The starting design is a nanobody modelled against an RNase III domain-containing protein from Aureobasidium pullulans, or possibly one domain of it.

Target sequence: MLAPQHQAKVERIEAILHYKTRKPEKAYIWEALQVAGSGHNMIGGRNVPVGNKRLALPGDAVMPVPMIEHWYNQGGALVDWDRVRQHHLSDGNLARVAIATGLTAEINCNPRQIVQPSVRMAANLLEALIGAVWLDSDGDMEAIKTVMFALGFGDVVDPADPEPQNQA

Starting nanobody: QVQLVESGGGLVQAGGSLRLSCAASGFTGEILARGWYRQAPGKQRELVAAIFENGRKYYADFVEGRFTISRGNAKNTVYLQMNSLSVEDTAVYYCATLTMTGSDVLDLYWGQGTQVTVSS

Folding the sequences together gives this model.
Amino acid sequence: MLAPQHQAKVERIEAILHYKTRKPEKAYIWEALQVAGSGHNMIGGRNVPVGNKRLALPGDAVMPVPMIEHWYNQGGALVDWDRVRQHHLSDGNLARVAIATGLTAEINCNPRQIVQPSVRMAANLLEALIGAVWLDSDGDMEAIKTVMFALGFGDVVDPADPEPQNQA
Amino acid sequence: QVQLVESGGGLVQAGGSLRLSCAASGFTGEILARGWYRQAPGKQRELVAAIFENGRKYYADFVEGRFTISRGNAKNTVYLQMNSLSVEDTAVYYCATLTMTGSDVLDLYWGQGTQVTVSS
Repeated sequence: MLAPQHQAKVERIEAILHYKTRKPEKAYIWEALQVAGSGHNMIGGRNVPVGNKRLALPGDAVMPVPMIEHWYNQGGALVDWDRVRQHHLSDGNLARVAIATGLTAEINCNPRQIVQPSVRMAANLLEALIGAVWLDSDGDMEAIKTVMFALGFGDVVDPADPEPQNQA
Repeated sequence: QVQLVESGGGLVQAGGSLRLSCAASGFTGEILARGWYRQAPGKQRELVAAIFENGRKYYADFVEGRFTISRGNAKNTVYLQMNSLSVEDTAVYYCATLTMTGSDVLDLYWGQGTQVTVSS
């Protein structure tokens, strides 16, 4: 169970993402906030010695899918897909989104790293958060679309269907 | 030429208030975040508050609701309203601005600092 101040960080992230954690412990989103060396190596019964880096892998794999679907449905040319992907999914753009939306303010790292996030750290954070949503939602692509829309990718992602995730 | 100019510091008694201002000019690139840091003698510089491009605000835990960050109408100026000041708030306060140029160059710019001294 997360301490109150850590739970508050996760809740602020949920608000930015327009995503409510579905699993009881909020463990995936909390893991996504960890940079290597944060001092939190055990999360949700899992050993996470490299912080959020493993979680960034599913995020990196999942993020293009709703964008490819949108491109395909619009009848896009192959060369247009390369341009769209490089523009939106570059480390630079992912970092810009993570910083501009305030996601990076919630990173759990040593105090020195909070002062000046790197492009790679900010991009990894965003990917790790997408990965966390993917795992927390048990692979719900509509949840991914909602999150990407909230982060400003609405020009290249179709809106999510209005499906209940768990009625509150 | 990038310039950040702080003002509003000074000597104040415990329980008092101060309002810091920081004017920015000369930036190239996209401003992603603005903020206030502080540094007490012998300590490392620490984040006090930040305001992000989308308007979201962040406060360090030690602020405990006492400070408010805001932007001016033109967004060239950022403010820190500091209330209920205590001796532990004595420090040099620095304005900071984080920018992105091109696709991947992040730069953090600092002002000269303004001294805040809280007497008991």

Residues are numbered sequentially along each chain, without an antibody numbering scheme. The nanobody sits across a patch of helices and loops. In CDR1, E30 forms a salt bridge with target R96, and L32 lies against target R96 and I99. CDR2 covers target A100, G102 and A105 and reaches I16, while CDR3 meets target R96, I99, V115, Q116 and V119.

All structures and outcomes here come from computation, not from experiment. Each design is made from and compared with the best so far, called the reference. Mutations are always in the nanobody.

Problem: What does F52K in CDR2 do to the starting design?

Solution: The design ranks far lower. F52 rests on target G102 and A105, whereas the lysine version cannot be placed reliably on the target. Glycine and alanine offer a surface suited to a flat ring and no countercharge, which probably makes lysine a poor substitute.

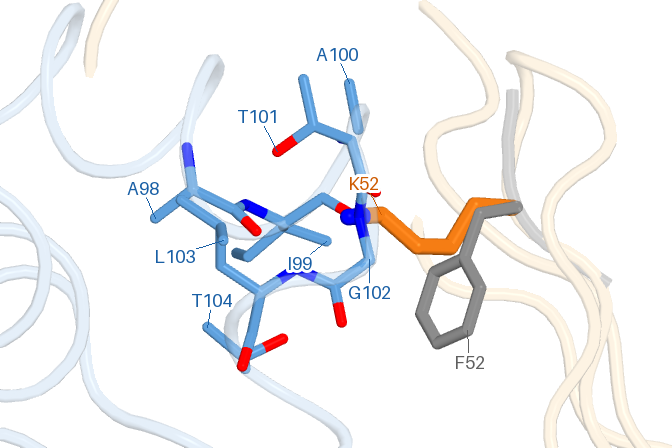
F52K laid onto the reference pose near target G102 and T104, with the old side chain gray, the new one orange and target residues blue. Here and below, any dashes link polar atoms that lie close in one sampled model; only those that persist from model to model count as bonds in the text.

Problem: How do F52V and N54L, both in CDR2, fare together?

Solution: The pair ranks lower. V52 touches target A100 and G102 but gives up the ring's contact with A105. Where N54 only grazes target A100 and T101, L54 settles against them and makes a backbone-to-backbone hydrogen bond with A100. Losing the ring may outweigh these gains, although neither mutation is tested alone.

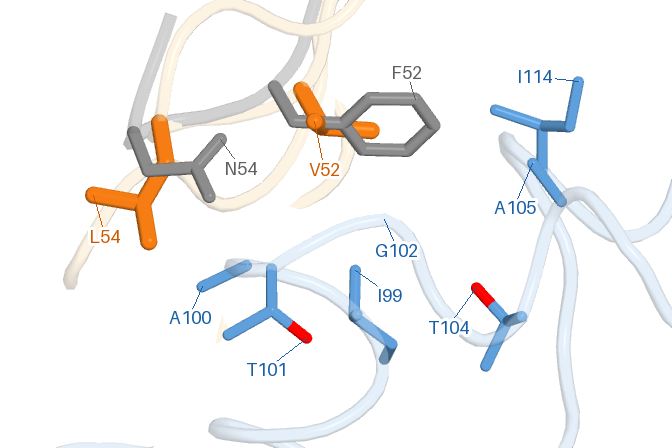
F52V and N54L beside target A100, T101, G102 and A105.

Problem: What follows from L106Y in CDR3?

Solution: This design ranks lower. Like the leucine, the tyrosine contacts target I99 and V119, and it adds target Q116, S118 and a hydrogen bond to the P117 backbone. Nanobody L47 also gains contact with target V115. The added contacts do not explain the drop; perhaps the larger side chain fits less comfortably.

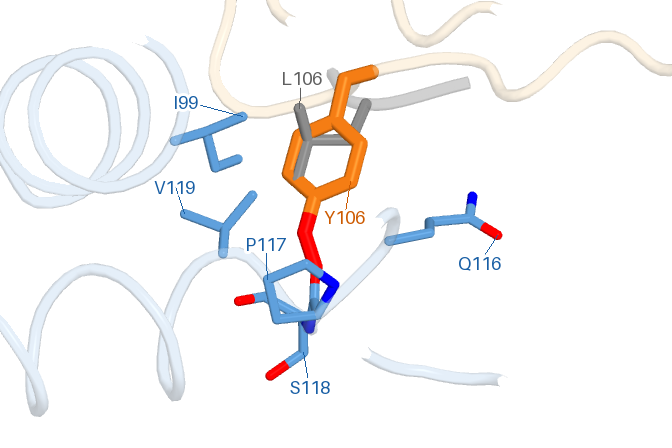
L106Y with target I99 and the stretch from Q116 to V119.

Problem: Where does Y58N in CDR2 leave the design?

Solution: It ranks about level, so the starting design remains the reference. Y58 lies against target A105, while the shorter asparagine only brushes A105 and E106. The ring's packing seems to contribute little in this version of the interface.

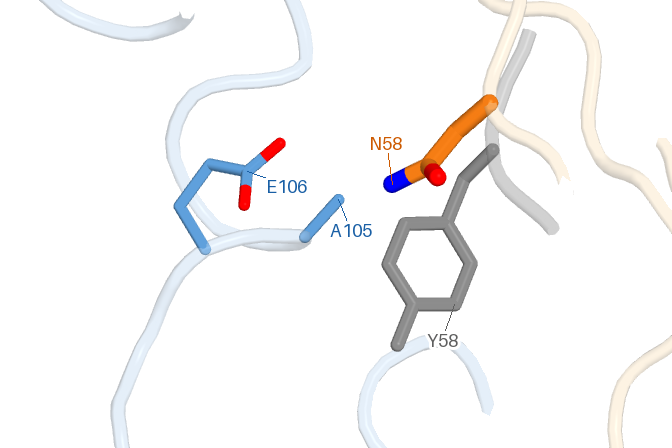
Y58N next to target A105 and E106.

Problem: What is the effect of N54S in CDR2?

Solution: The design ranks higher and becomes the reference. N54 hardly reaches target A100 and T101. S54 forms a backbone-to-backbone hydrogen bond with target A100, and its hydroxyl also bonds to that residue's backbone. A small polar side chain plausibly lets the loop approach the helix and satisfy its exposed backbone groups.

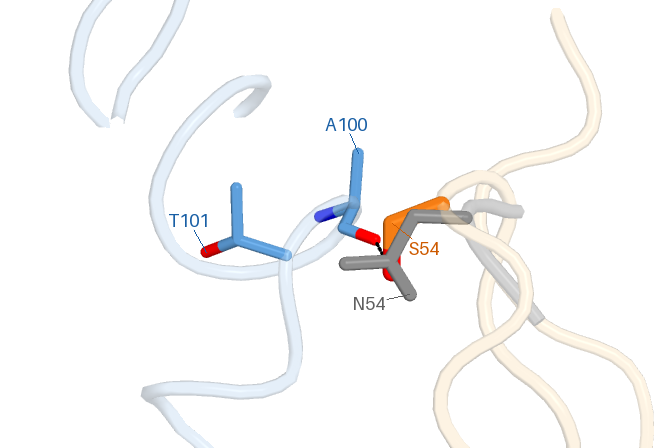
N54S beside target A100 and T101.

Problem: With S54 carried forward, how does L32E in CDR1 compare?

Solution: It ranks far lower. Both leucine and glutamate lie against target R96 and I99, so the contacts alone do not account for the fall. Glutamate makes no salt bridge with that arginine in the model, and burying its charge beside the hydrophobic isoleucine is a likely cost.

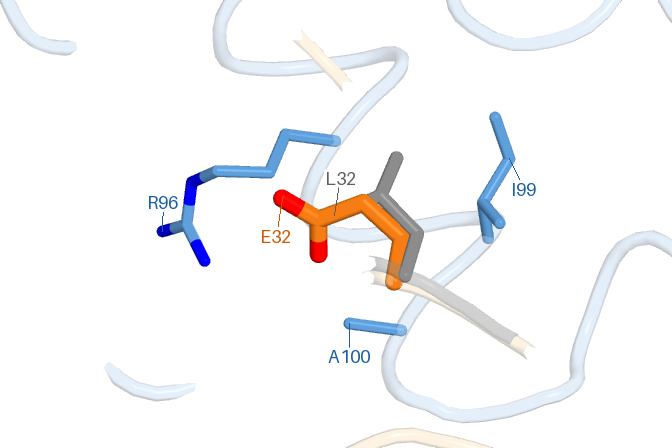
L32E among target R96, I99 and A100.

Problem: What happens with R56Y in CDR2?

Solution: The result ranks higher, and Y56 joins S54 in the reference. The arginine leans on target I16. Tyrosine keeps that contact, extends to target G102 and hydrogen-bonds to target E106; elsewhere, nanobody D104 regains contact with target V119. A ring tipped with a hydroxyl appears well matched to a spot where nonpolar surface borders an acidic group.

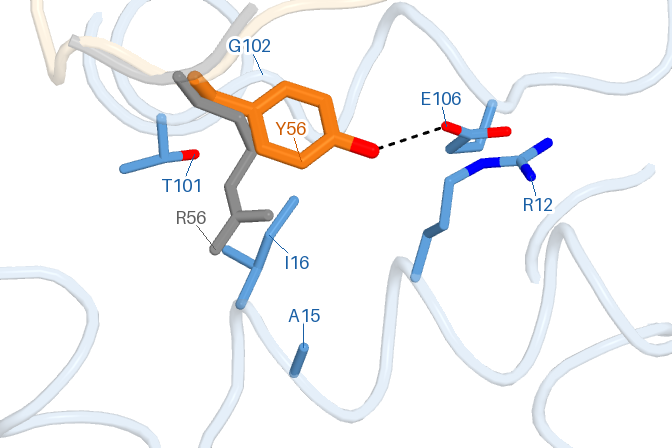
R56Y with target R12, I16, G102 and E106.

Problem: How does the design respond to L32Y in CDR1 combined with S54Y in CDR2?

Solution: It drops far below the reference. No dependable placement emerges, so there are no new contacts to read. In the reference, L32 fits against target R96 and I99, and S54 bonds to the backbone of target A100. Bulky rings may crowd these close approaches, but either mutation or both could be responsible.

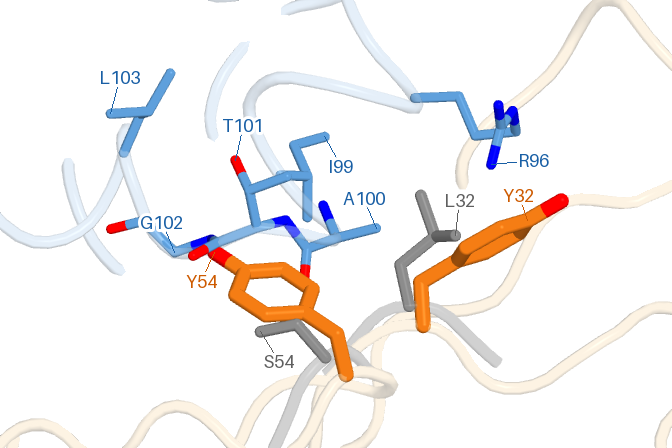
L32Y and S54Y laid onto the reference pose, near target R96, I99, A100 and T101.

Problem: What does L108N in CDR3 change?

Solution: The ranking is essentially unchanged, and the reference keeps L108. Asparagine rests against target Q116 just as leucine does, suggesting that contact with this polar loop residue does not require a hydrophobic partner.

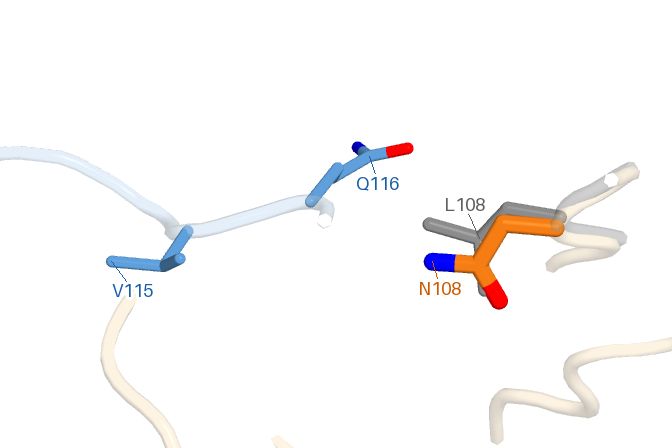
L108N beside target V115 and Q116.

Problem: How does Y58L in CDR2 fare?

Solution: The design ranks far lower. Y58 now lies against target A105 and E106, whereas leucine scarcely meets A105. The nanobody shifts on the target, and its Y56 loses the hydrogen bond to target E106. Since asparagine is tolerated earlier, a branched nonpolar group near that glutamate may be the difficulty, though the asparagine design lacks Y56 and is not directly comparable.

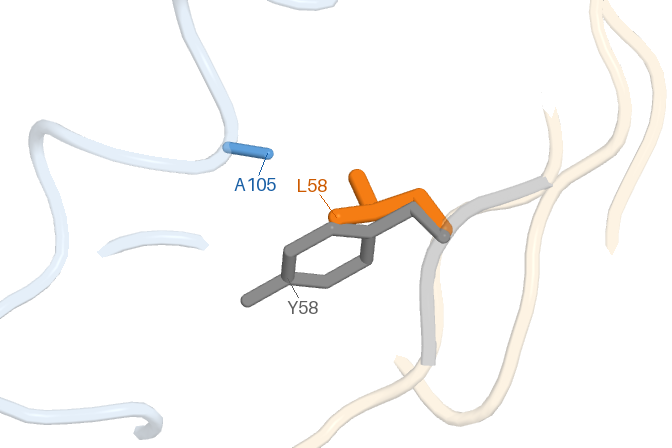
Y58L near target A105, with the reference nanobody laid onto the new pose.

Problem: What does F52K do now that S54 and Y56 are present?

Solution: Again it ranks far lower. The ring that covers target G102 and A105 is gone, and the model finds no convincing position for the nanobody. The added CDR2 hydrogen bonds apparently cannot compensate for replacing this aromatic residue with a charged one.

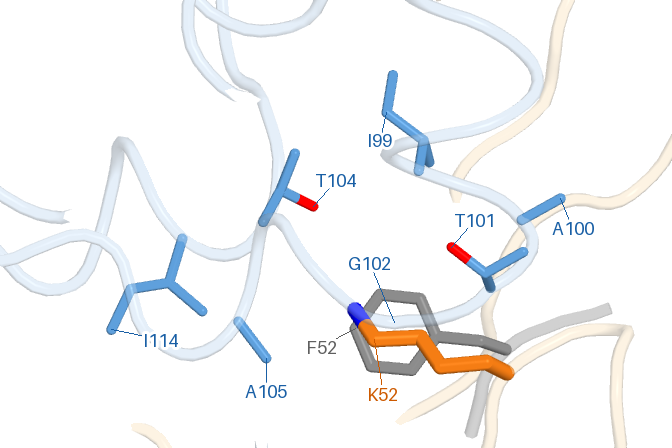
F52K with target A100, G102, T104 and A105.

Problem: What comes of pairing F52Y with E53L in CDR2?

Solution: The pair ranks higher, and both mutations enter the reference. Y52 preserves the ring's contacts with target G102 and A105. L53 stays against target A100, as the glutamate does, and adds a backbone-to-backbone hydrogen bond to it. Nanobody E30 loses its packing against target R96 but keeps the salt bridge. Removing a charge beside alanine may help the loop settle, though the credit cannot be divided between the mutations.

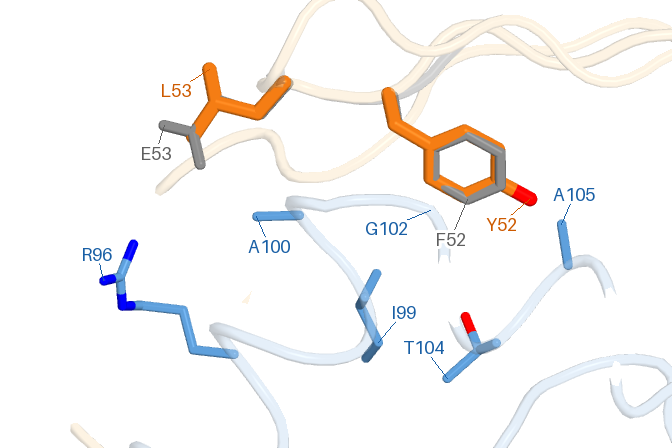
F52Y and E53L beside target R96, A100, G102 and A105.

Problem: Where do Y58H in CDR2 and M100I in CDR3 together place the design?

Solution: It ranks roughly even with the reference, and neither mutation is kept. Histidine retains the contact with target A105 and trades tyrosine's packing against target E106 for a hydrogen bond. Nanobody I100 lies along target R96, as the methionine does. Both swaps look conservative, although a pair can hide opposing effects.

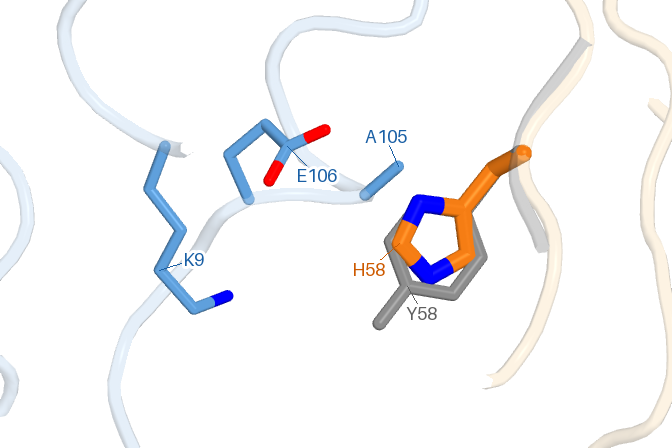
Y58H from the paired design, with target K9, A105 and E106.

Problem: What does Y58H do on its own?

Solution: The ranking again holds about steady, so Y58 stays. H58 touches target A105 and hydrogen-bonds to target E106, apparently a fair exchange for the tyrosine's packing. Comparison with the previous design suggests that M100I is also close to neutral.

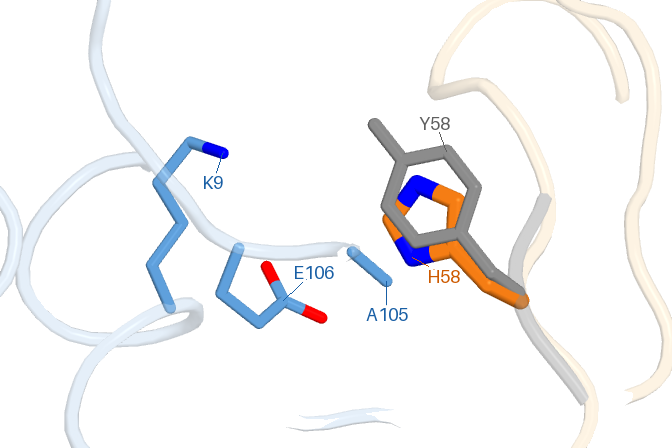
Y58H alone, with target K9, A105 and E106.

Problem: How does L98Y in CDR3 compare with the reference?

Solution: It ranks lower, and L98 is retained. Leucine contacts target I99 and Q116. Tyrosine keeps I99 but exchanges Q116 for P117, hydrogen-bonding to its backbone, while nanobody L32 gains contact with target A100. The contacts give no clear cause, but the parallel with L106Y suggests that the surface around target I99 suits leucine better than a long, rigid ring.

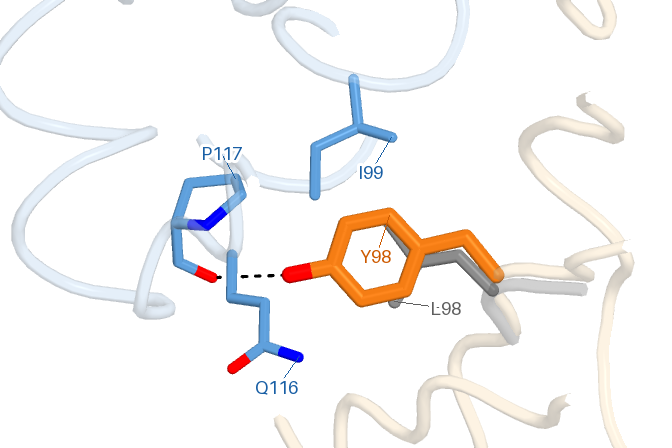
L98Y among target I99, Q116 and P117.

The best design overall carries F52Y, E53L, N54S and R56Y, all in CDR2. It ranks far higher than the start, and its interface is predicted with confidence.

Final nanobody: QVQLVESGGGLVQAGGSLRLSCAASGFTGEILARGWYRQAPGKQRELVAAIYLSGYKYYADFVEGRFTISRGNAKNTVYLQMNSLSVEDTAVYYCATLTMTGSDVLDLYWGQGTQVTVSS

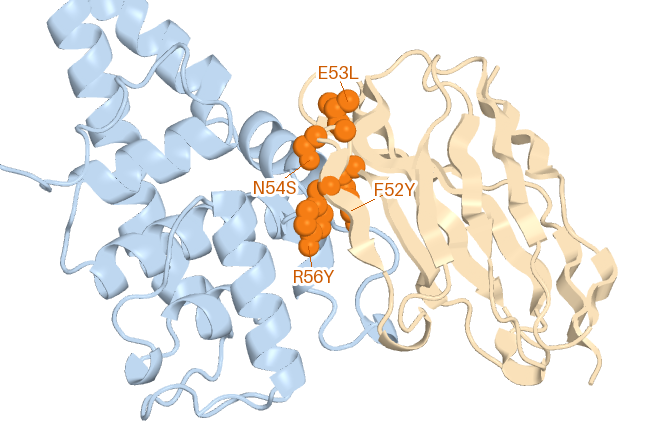
The whole final complex, with the target pale blue, the nanobody pale orange and the side chains changed by F52Y, E53L, N54S and R56Y as orange spheres.

Against this target, the predictions favor a CDR2 that fits closely over target A100, G102 and A105. That means an aromatic ring at nanobody position 52, a small hydrogen-bonding serine at 54, and a tyrosine at 56 spanning target I16 and E106. Leucine at nanobody position 53 belongs to the best combination, though it is tested only alongside Y52. Position 58 accepts tyrosine or histidine, and asparagine at least in the starting design.

The other side of the modelled interface rests on nanobody L32, L98 and L106 gathered around target I99, with nanobody E30 pairing with target R96. Nanobody positions 100 and 108 appear more forgiving, accepting isoleucine and asparagine respectively. The predictions disfavor lysine at 52, glutamate at 32, leucine at 58, and the pairs F52V with N54L and L32Y with S54Y. They also favor keeping leucine over tyrosine at 98 and 106, even though tyrosine adds a hydrogen bond in each case.